# Mutating a minibinder against a very short patch repair endonuclease

The target was a very short patch repair endonuclease from Cytophagales, or possibly one domain of it. Enzymes of this family nick DNA at T:G mismatches.

Target sequence: MADVHKPVTRSYNMSRIKGKDTKPEMLVRKFLFSEGFRYRLHDKKLPGKPDLVFPKYKTVVFIHGCFWHGHEGCKYFVVPKTRTEWWVDKINKNKQRDLANIDLLFKEGWKVIIVWECELKPEKRERTLQSLVRKLTK

The starting design was an 83-residue helical minibinder: SLIEEAKEYVEKAKGKSPQTQAYAFLYAISLLLEDNSPENRKLREKYLKQLKEVIKKIKDEDFREQQENNLMYLERMIAEVEQ

Structure prediction before any mutation:
């Protein structure tokens, strides 16, 4: 068995993930690797080129920028007041592409987890990462 | 043209707040990504450098952090288009 979840001995990981300089993808990667998960990165053969691919759990993870993927109700998704129609169209096209890729992944038997960048801000980060582990192992 | 529209929009933002300039560069770079011609690539590289400098001038911490994240994702999009 290639990866093993080891929750009892994982106190190191939360203290190391609190920095503001850590990119969202790297935060998730480092945490999950330290928890004993093994994954493939950016598999270009899969729809949408998921950020993380977990063959053991038949699960992919996308780490979405809230602005670029149009995270509804999020303070980090604010449509600019200038060229608004262009921005709305751009964001809507991104969202349609996301839905199409997710549908293709579902048809291939994959579970899909979306992690938003706002969910990885310091005040939410620990809860989000713990929830991700639960979703992967469920 | 996309180049003319991008240049015009950046010019109109000249002298405005860092927040307004940041959106102008974000728009212009995004527009120039629709066609990966050598001319568009050169111009968006110039604008990307200017966007980075403008973001540093943003006083509102939440807005600056948001634009730093937008820039990070934009850089990944640029790299994907250029590869």
């Amino acid at each position: 068995m290639a990866d093993v979840h080891k929750p009892v001995t994982r106190s190191y990981n939360m203290s190391r993930i609190k920095g503001k300089d850590t990119k969202p993808e790297m935060l998730v990667r480092k945490f999950l690797f330290s928890e004993g998960f093994r994954y493939r990165l950016h598999d270009k053969k899969l729809p949408g080129k998921p950020d993380l691919v977990f063959p053991k759990y038949k699960t992919v993870v996308f780490i979405h920028g809230c602005f670029w993927h149009g995270h509804e109700g999020c303070k980090y998704f604010v449509v600019p007041k200038t060229r608004t129609e262009w921005w709305v169209d751009k964001i809507n096209k991104n969202k349609q592409r996301d839905l199409a890729n997710i549908d293709l992944l579902f048809k291939e038997g994959w579970k899909v987890i979306i992690v938003w960048e706002c969910e990885l801000k310091p005040e939410k980060r620990e809860r989000t990462l713990q929830s991700l582990v639960r979703k992967l192992t469920k | 043209s996309l180049i003319e529209e991008a240049k015009e929009y950046v010019e109109k933002a000249k002298g405005k707040s860092p927040q307004t300039q940041a959106y102008a560069f974000l728009y212009a770079i995004s527009l120039l990504l629709e066609d990966n011609s050598p001319e568009n690539r050169k111009l968006r590289e110039k604008y990307l450098k200017q966007l980075k400098e403008v973001i540093k001038k943003i006083k509102d911490e939440d807005f600056r952090e948001q634009q730093e994240n937008n820039l990070m994702y934009l850089e990944r999009m640029i790299a994907e288009v250029e590869q």

The site combined the target's aromatic F67, W68, W86 and W87 with charged residues such as E25, D51 and E117. The binder met it mainly through helices 2 and 4.

All structures and outcomes here were computed, and none was checked by experiment. Each step mutated the binder and was compared with the parent sequence, the best design up to that point.

1. F63L changed a helix 4 residue that had no lasting contact with the target. The variant showed better predicted binding and became the parent sequence. Leucine made no lasting contact either, but the binder's nearby E65 gained a hydrogen bond to target Y76. Any benefit was probably indirect, perhaps through how the helix settled.

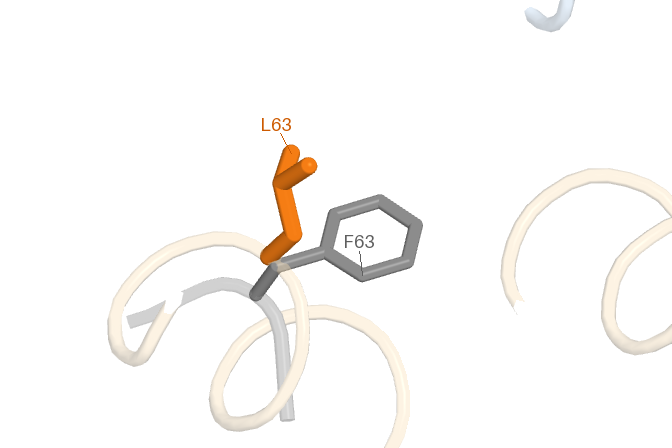
F63L, with the old side chain gray and the new one orange; target residues, blue in these close-ups, are too distant to appear here. Here and below, any dashes link polar atoms that lie close in one sampled model; some don't hold up in repeat predictions, and the text doesn't count them.

2. N69D replaced a helix 4 asparagine that hydrogen-bonded to target E117 and K121. The modelled interaction suffered badly. Aspartate put a negative charge beside E117 and the binder shifted, most likely because the two acids repelled each other.

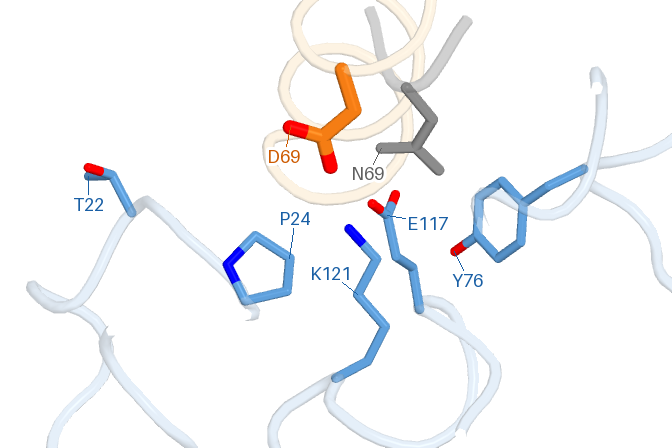
N69D with target T22, P24, Y76, E117 and K121.

3. R76K swapped a helix 4 arginine that formed a salt bridge with target D51 and a hydrogen bond to the target's I63 backbone. The expected effect on affinity was detrimental. Lysine paired with target E25 and D51 but lost the backbone bond, suggesting that arginine's reach and branched, hydrogen-bonding tip mattered along with its charge.

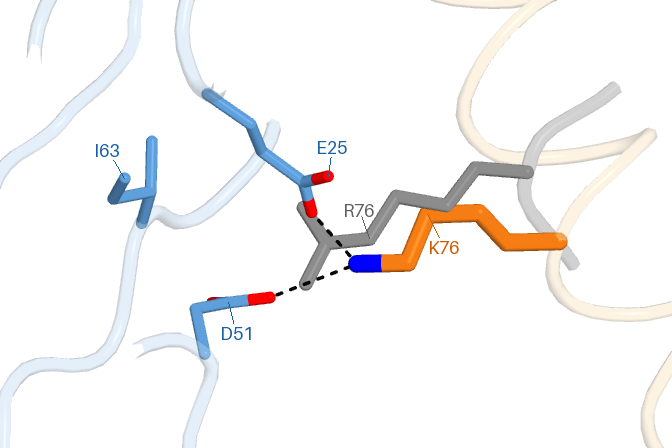
R76K with target E25, D51 and I63.

4. N69S returned to the asparagine that bonded to target E117 and K121. The variant showed essentially unchanged predicted binding, and the parent sequence stayed. Serine kept only the bond to E117, so a neutral hydrogen-bond donor was apparently enough here.

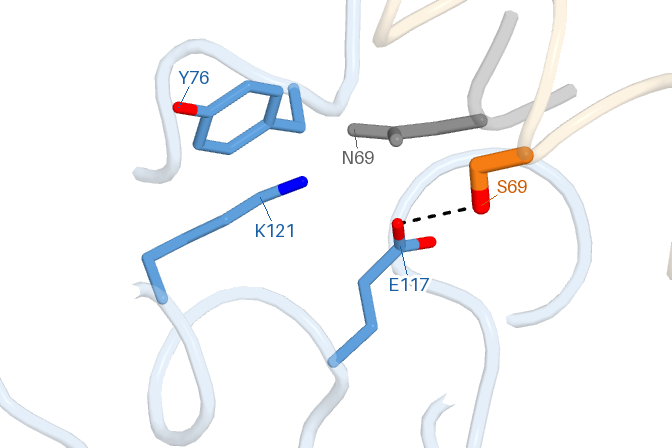
N69S with target Y76, E117 and K121.

5. N70Y enlarged a helix 4 residue that rested against target F67 and bonded through its backbone to target W68. The computed interaction suffered severely. Tyrosine kept both contacts, while the binder's Y73 lost its hold on target H69. The bulky ring may have disturbed its neighbours, though the contacts did not explain so large a loss.

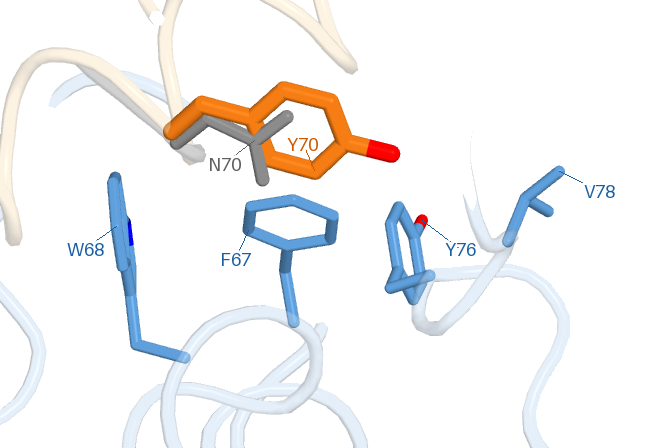
N70Y with target F67, W68, Y76 and V78.

6. L26Q altered a helix 2 leucine nestled against target W68 and W87. The predicted effect on affinity was strongly detrimental. Glutamine lay against target F67 and W68 instead, and the binder moved, pulling its Y27 off target R83 and W86. A flexible, polar side chain was probably a poor match for these aromatic rings.

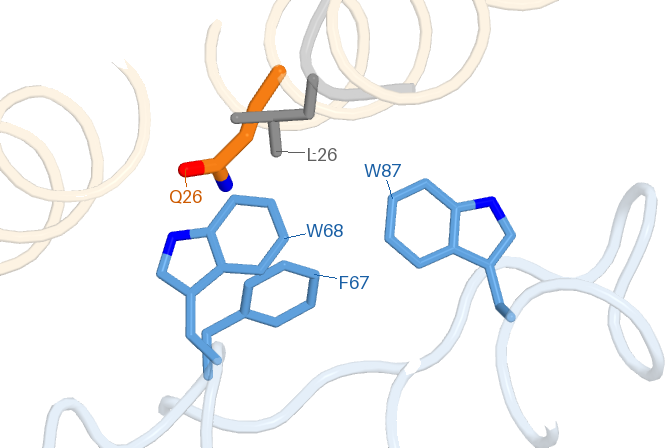
L26Q with target F67, W68 and W87.

7. M77L replaced a helix 4 methionine that leaned on target W68. The variant showed poorer predicted binding. Leucine lost steady touch with the target, presumably because its shorter, branched chain could not reach the tryptophan.

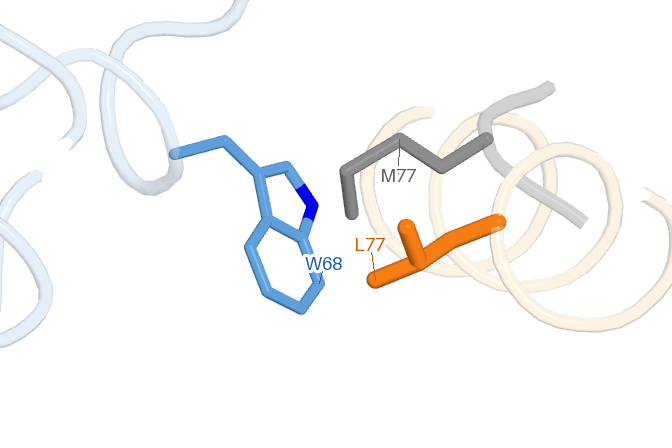
M77L with target W68.

8. Q83K changed the binder's last residue, which only grazed target K44. The modelled interaction suffered. Lysine found no lasting partner, and the binder's E65 lost its bond to target Y76. A positive charge near K44 may have been unfavourable, but the contacts offered no clear cause.

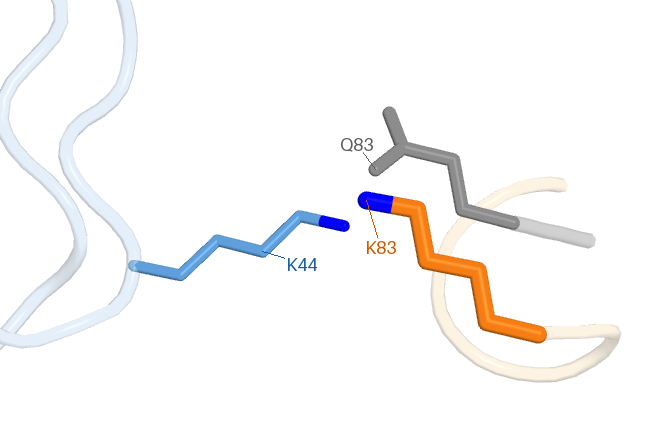
Q83K with target K44.

9. L26D put an acid in place of the leucine lying against target W68 and W87. The expected effect on affinity was very harmful. Aspartate sat by target F67 and W68, and the binder was displaced. Shielding a charge from water among aromatic rings is costly, which probably contributed.

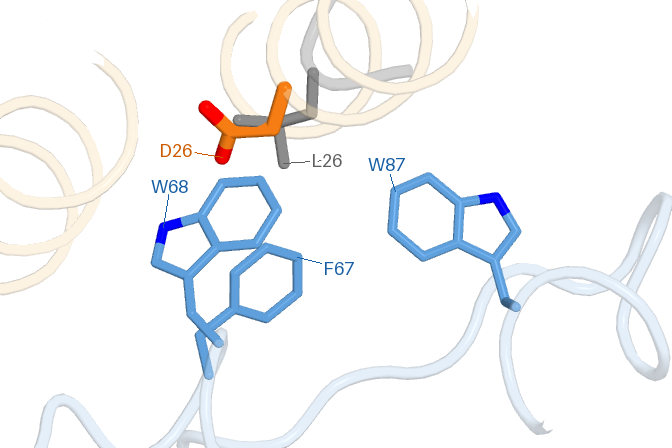
L26D with target F67, W68 and W87.

10. R76L removed the arginine that held target D51 and the I63 backbone. The variant showed far poorer predicted binding. Leucine made no stable contact, consistent with a hydrophobic side chain having little to offer this acidic patch.

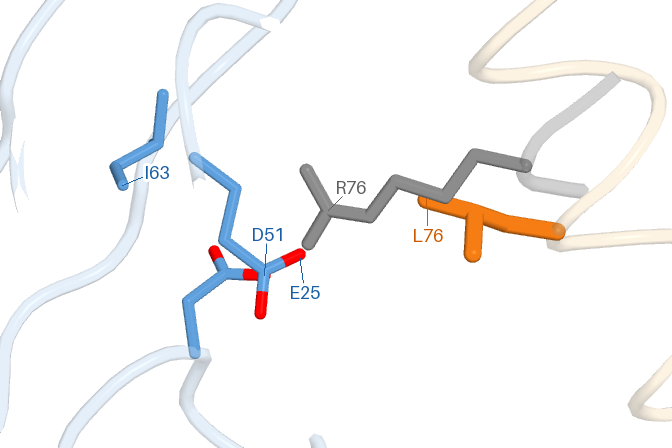
R76L with target E25, D51 and I63.

11. L26M exchanged the leucine against target W68 and W87 for another hydrophobic residue. The computed interaction suffered greatly. Methionine merely brushed target F67 and W68, and the binder moved. Hydrophobicity alone thus seemed insufficient: the position probably also needed a firmer shape to press against the rings.

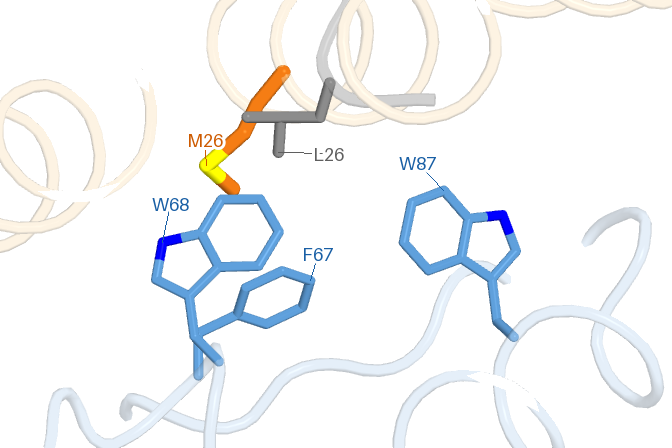
L26M with target F67, W68 and W87.

12. M72Q replaced a helix 4 methionine that lay against target K23. The predicted effect on affinity was detrimental. Glutamine touched target T22 instead, and as the binder shifted, its E65 left target Y76. Methionine may have been the better partner for the hydrocarbon stretch of the lysine.

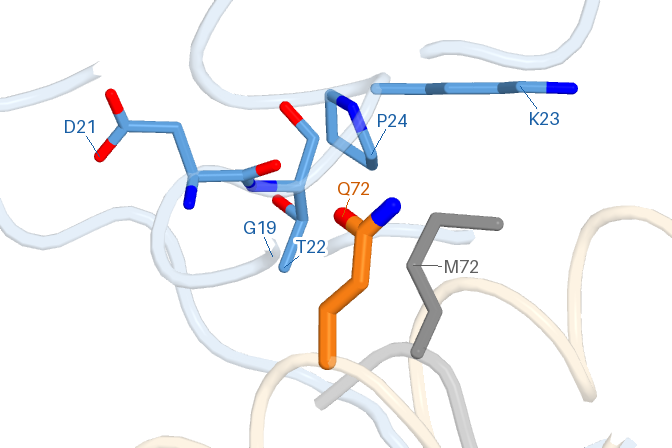
M72Q with target G19, D21, T22, K23 and P24.

13. Y73R replaced a helix 4 tyrosine that touched target H64, G65 and W68 and hydrogen-bonded to target H69. The variant showed far better predicted binding and became the parent sequence. Arginine stayed against G65 and W68 while adding salt bridges to target E25 and E117 and a hydrogen bond to the target's I63 backbone. The binder settled into a new position. Arginine probably suited this spot because its stem could lie along the tryptophan while its charged tip reached the acids.

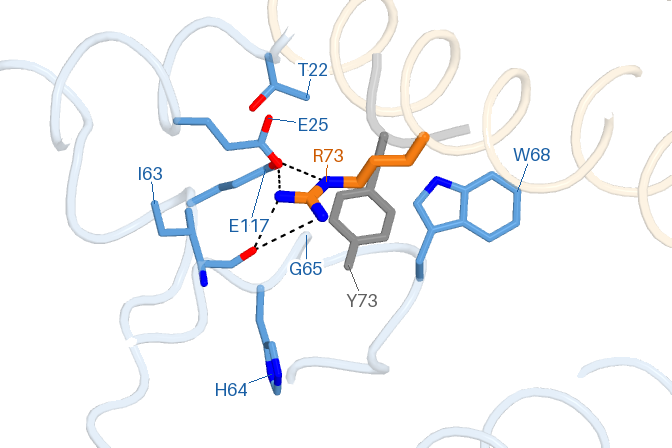
Y73R with target T22, E25, I63, H64, G65, W68 and E117.

14. L26F changed the helix 2 leucine, which in the new parent sequence rested on target F67 and W68. The modelled interaction was largely unaffected, and the mutation was not kept. Phenylalanine touched the same residues, suggesting that a rigid hydrophobic ring could fill leucine's role, at least in this arrangement.

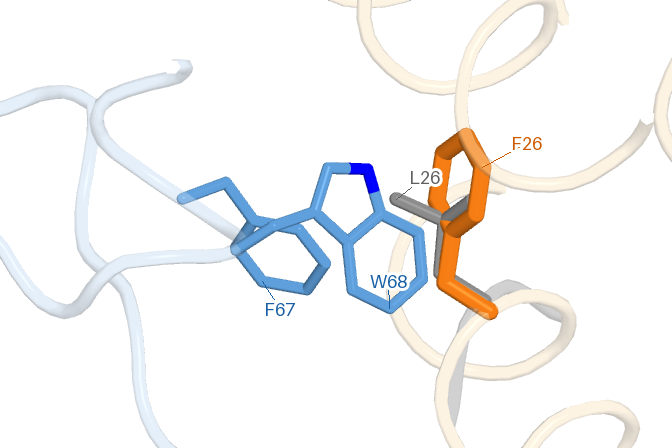
L26F with target F67 and W68.

15. R76N shortened the arginine that by now formed salt bridges with target D21 and E25 and bonded to the target's K20 backbone. The expected effect on affinity was sharply detrimental. The binder moved, leaving asparagine in only glancing contact with target V78. It likely lacked both the charge and the length to hold the acids.

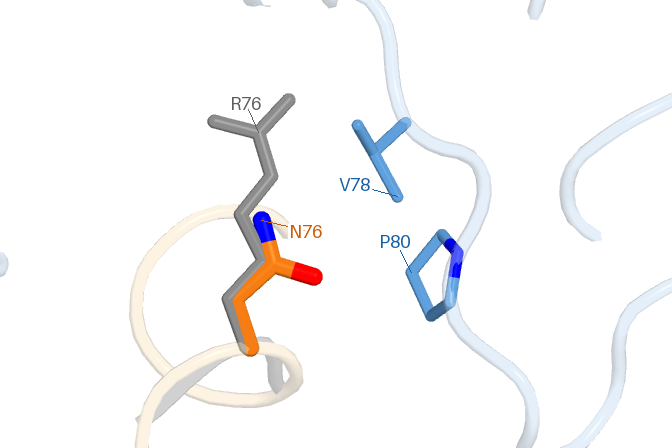
R76N with target V78 and P80, the old binder overlaid on the new pose.

16. R73G removed the side chain that bridged target E25 and E117, bonded to the I63 backbone and lay against G65 and W68. The variant showed poorer predicted binding. Glycine scarcely reached W68, and the binder shifted. The lost salt bridges were a likely cause, and glycine may also have loosened the helix.

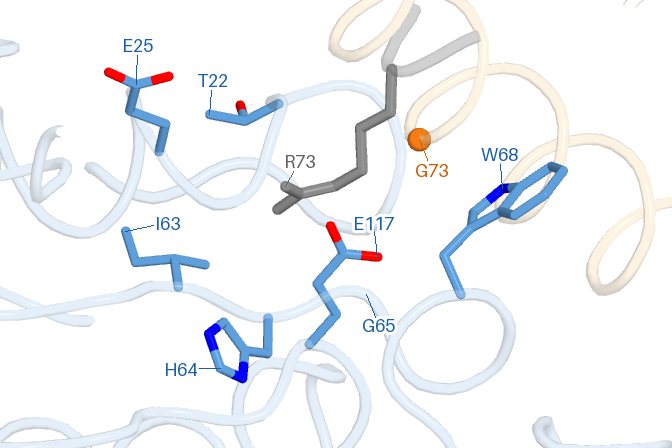
R73G with target T22, E25, I63, H64, G65, W68 and E117.

The best design came from step 13 and carried F63L and Y73R. It had a confidently modelled interface and was predicted to bind far better than the starting design.

Final sequence: SLIEEAKEYVEKAKGKSPQTQAYAFLYAISLLLEDNSPENRKLREKYLKQLKEVIKKIKDEDLREQQENNLMRLERMIAEVEQ

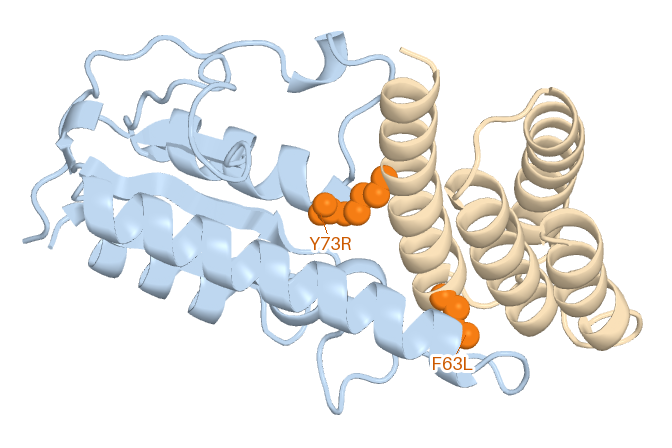
The final complex, with the target pale blue, the binder pale orange and the side chains that differ from the start as orange spheres.

For this target, the predictions favored long, positive side chains on helix 4 facing the acids: the binder's R73 against target E25 and E117, and its R76 against target D21 and E25. Arginine, which also bonded to the target's backbone, beat every alternative tried at both positions. Binder position 69 did best with a neutral hydrogen-bond donor, asparagine or serine.

The target's aromatic patch called for well-fitted hydrophobic partners: leucine or phenylalanine at binder position 26 against F67 and W68, and methionine at 77 to reach W68. The models also preferred methionine at 72, asparagine at 70 and, away from the interface, leucine at 63. The binder's Y9 and Y27 extended the interface toward target P80, R83 and W87, but were never varied.

The changes to avoid, by these predictions, were an acid near target E117, polar residues or methionine at binder position 26, a bulky ring at 70, lysine at the binder's end, and any shortening of the arginines at 73 and 76.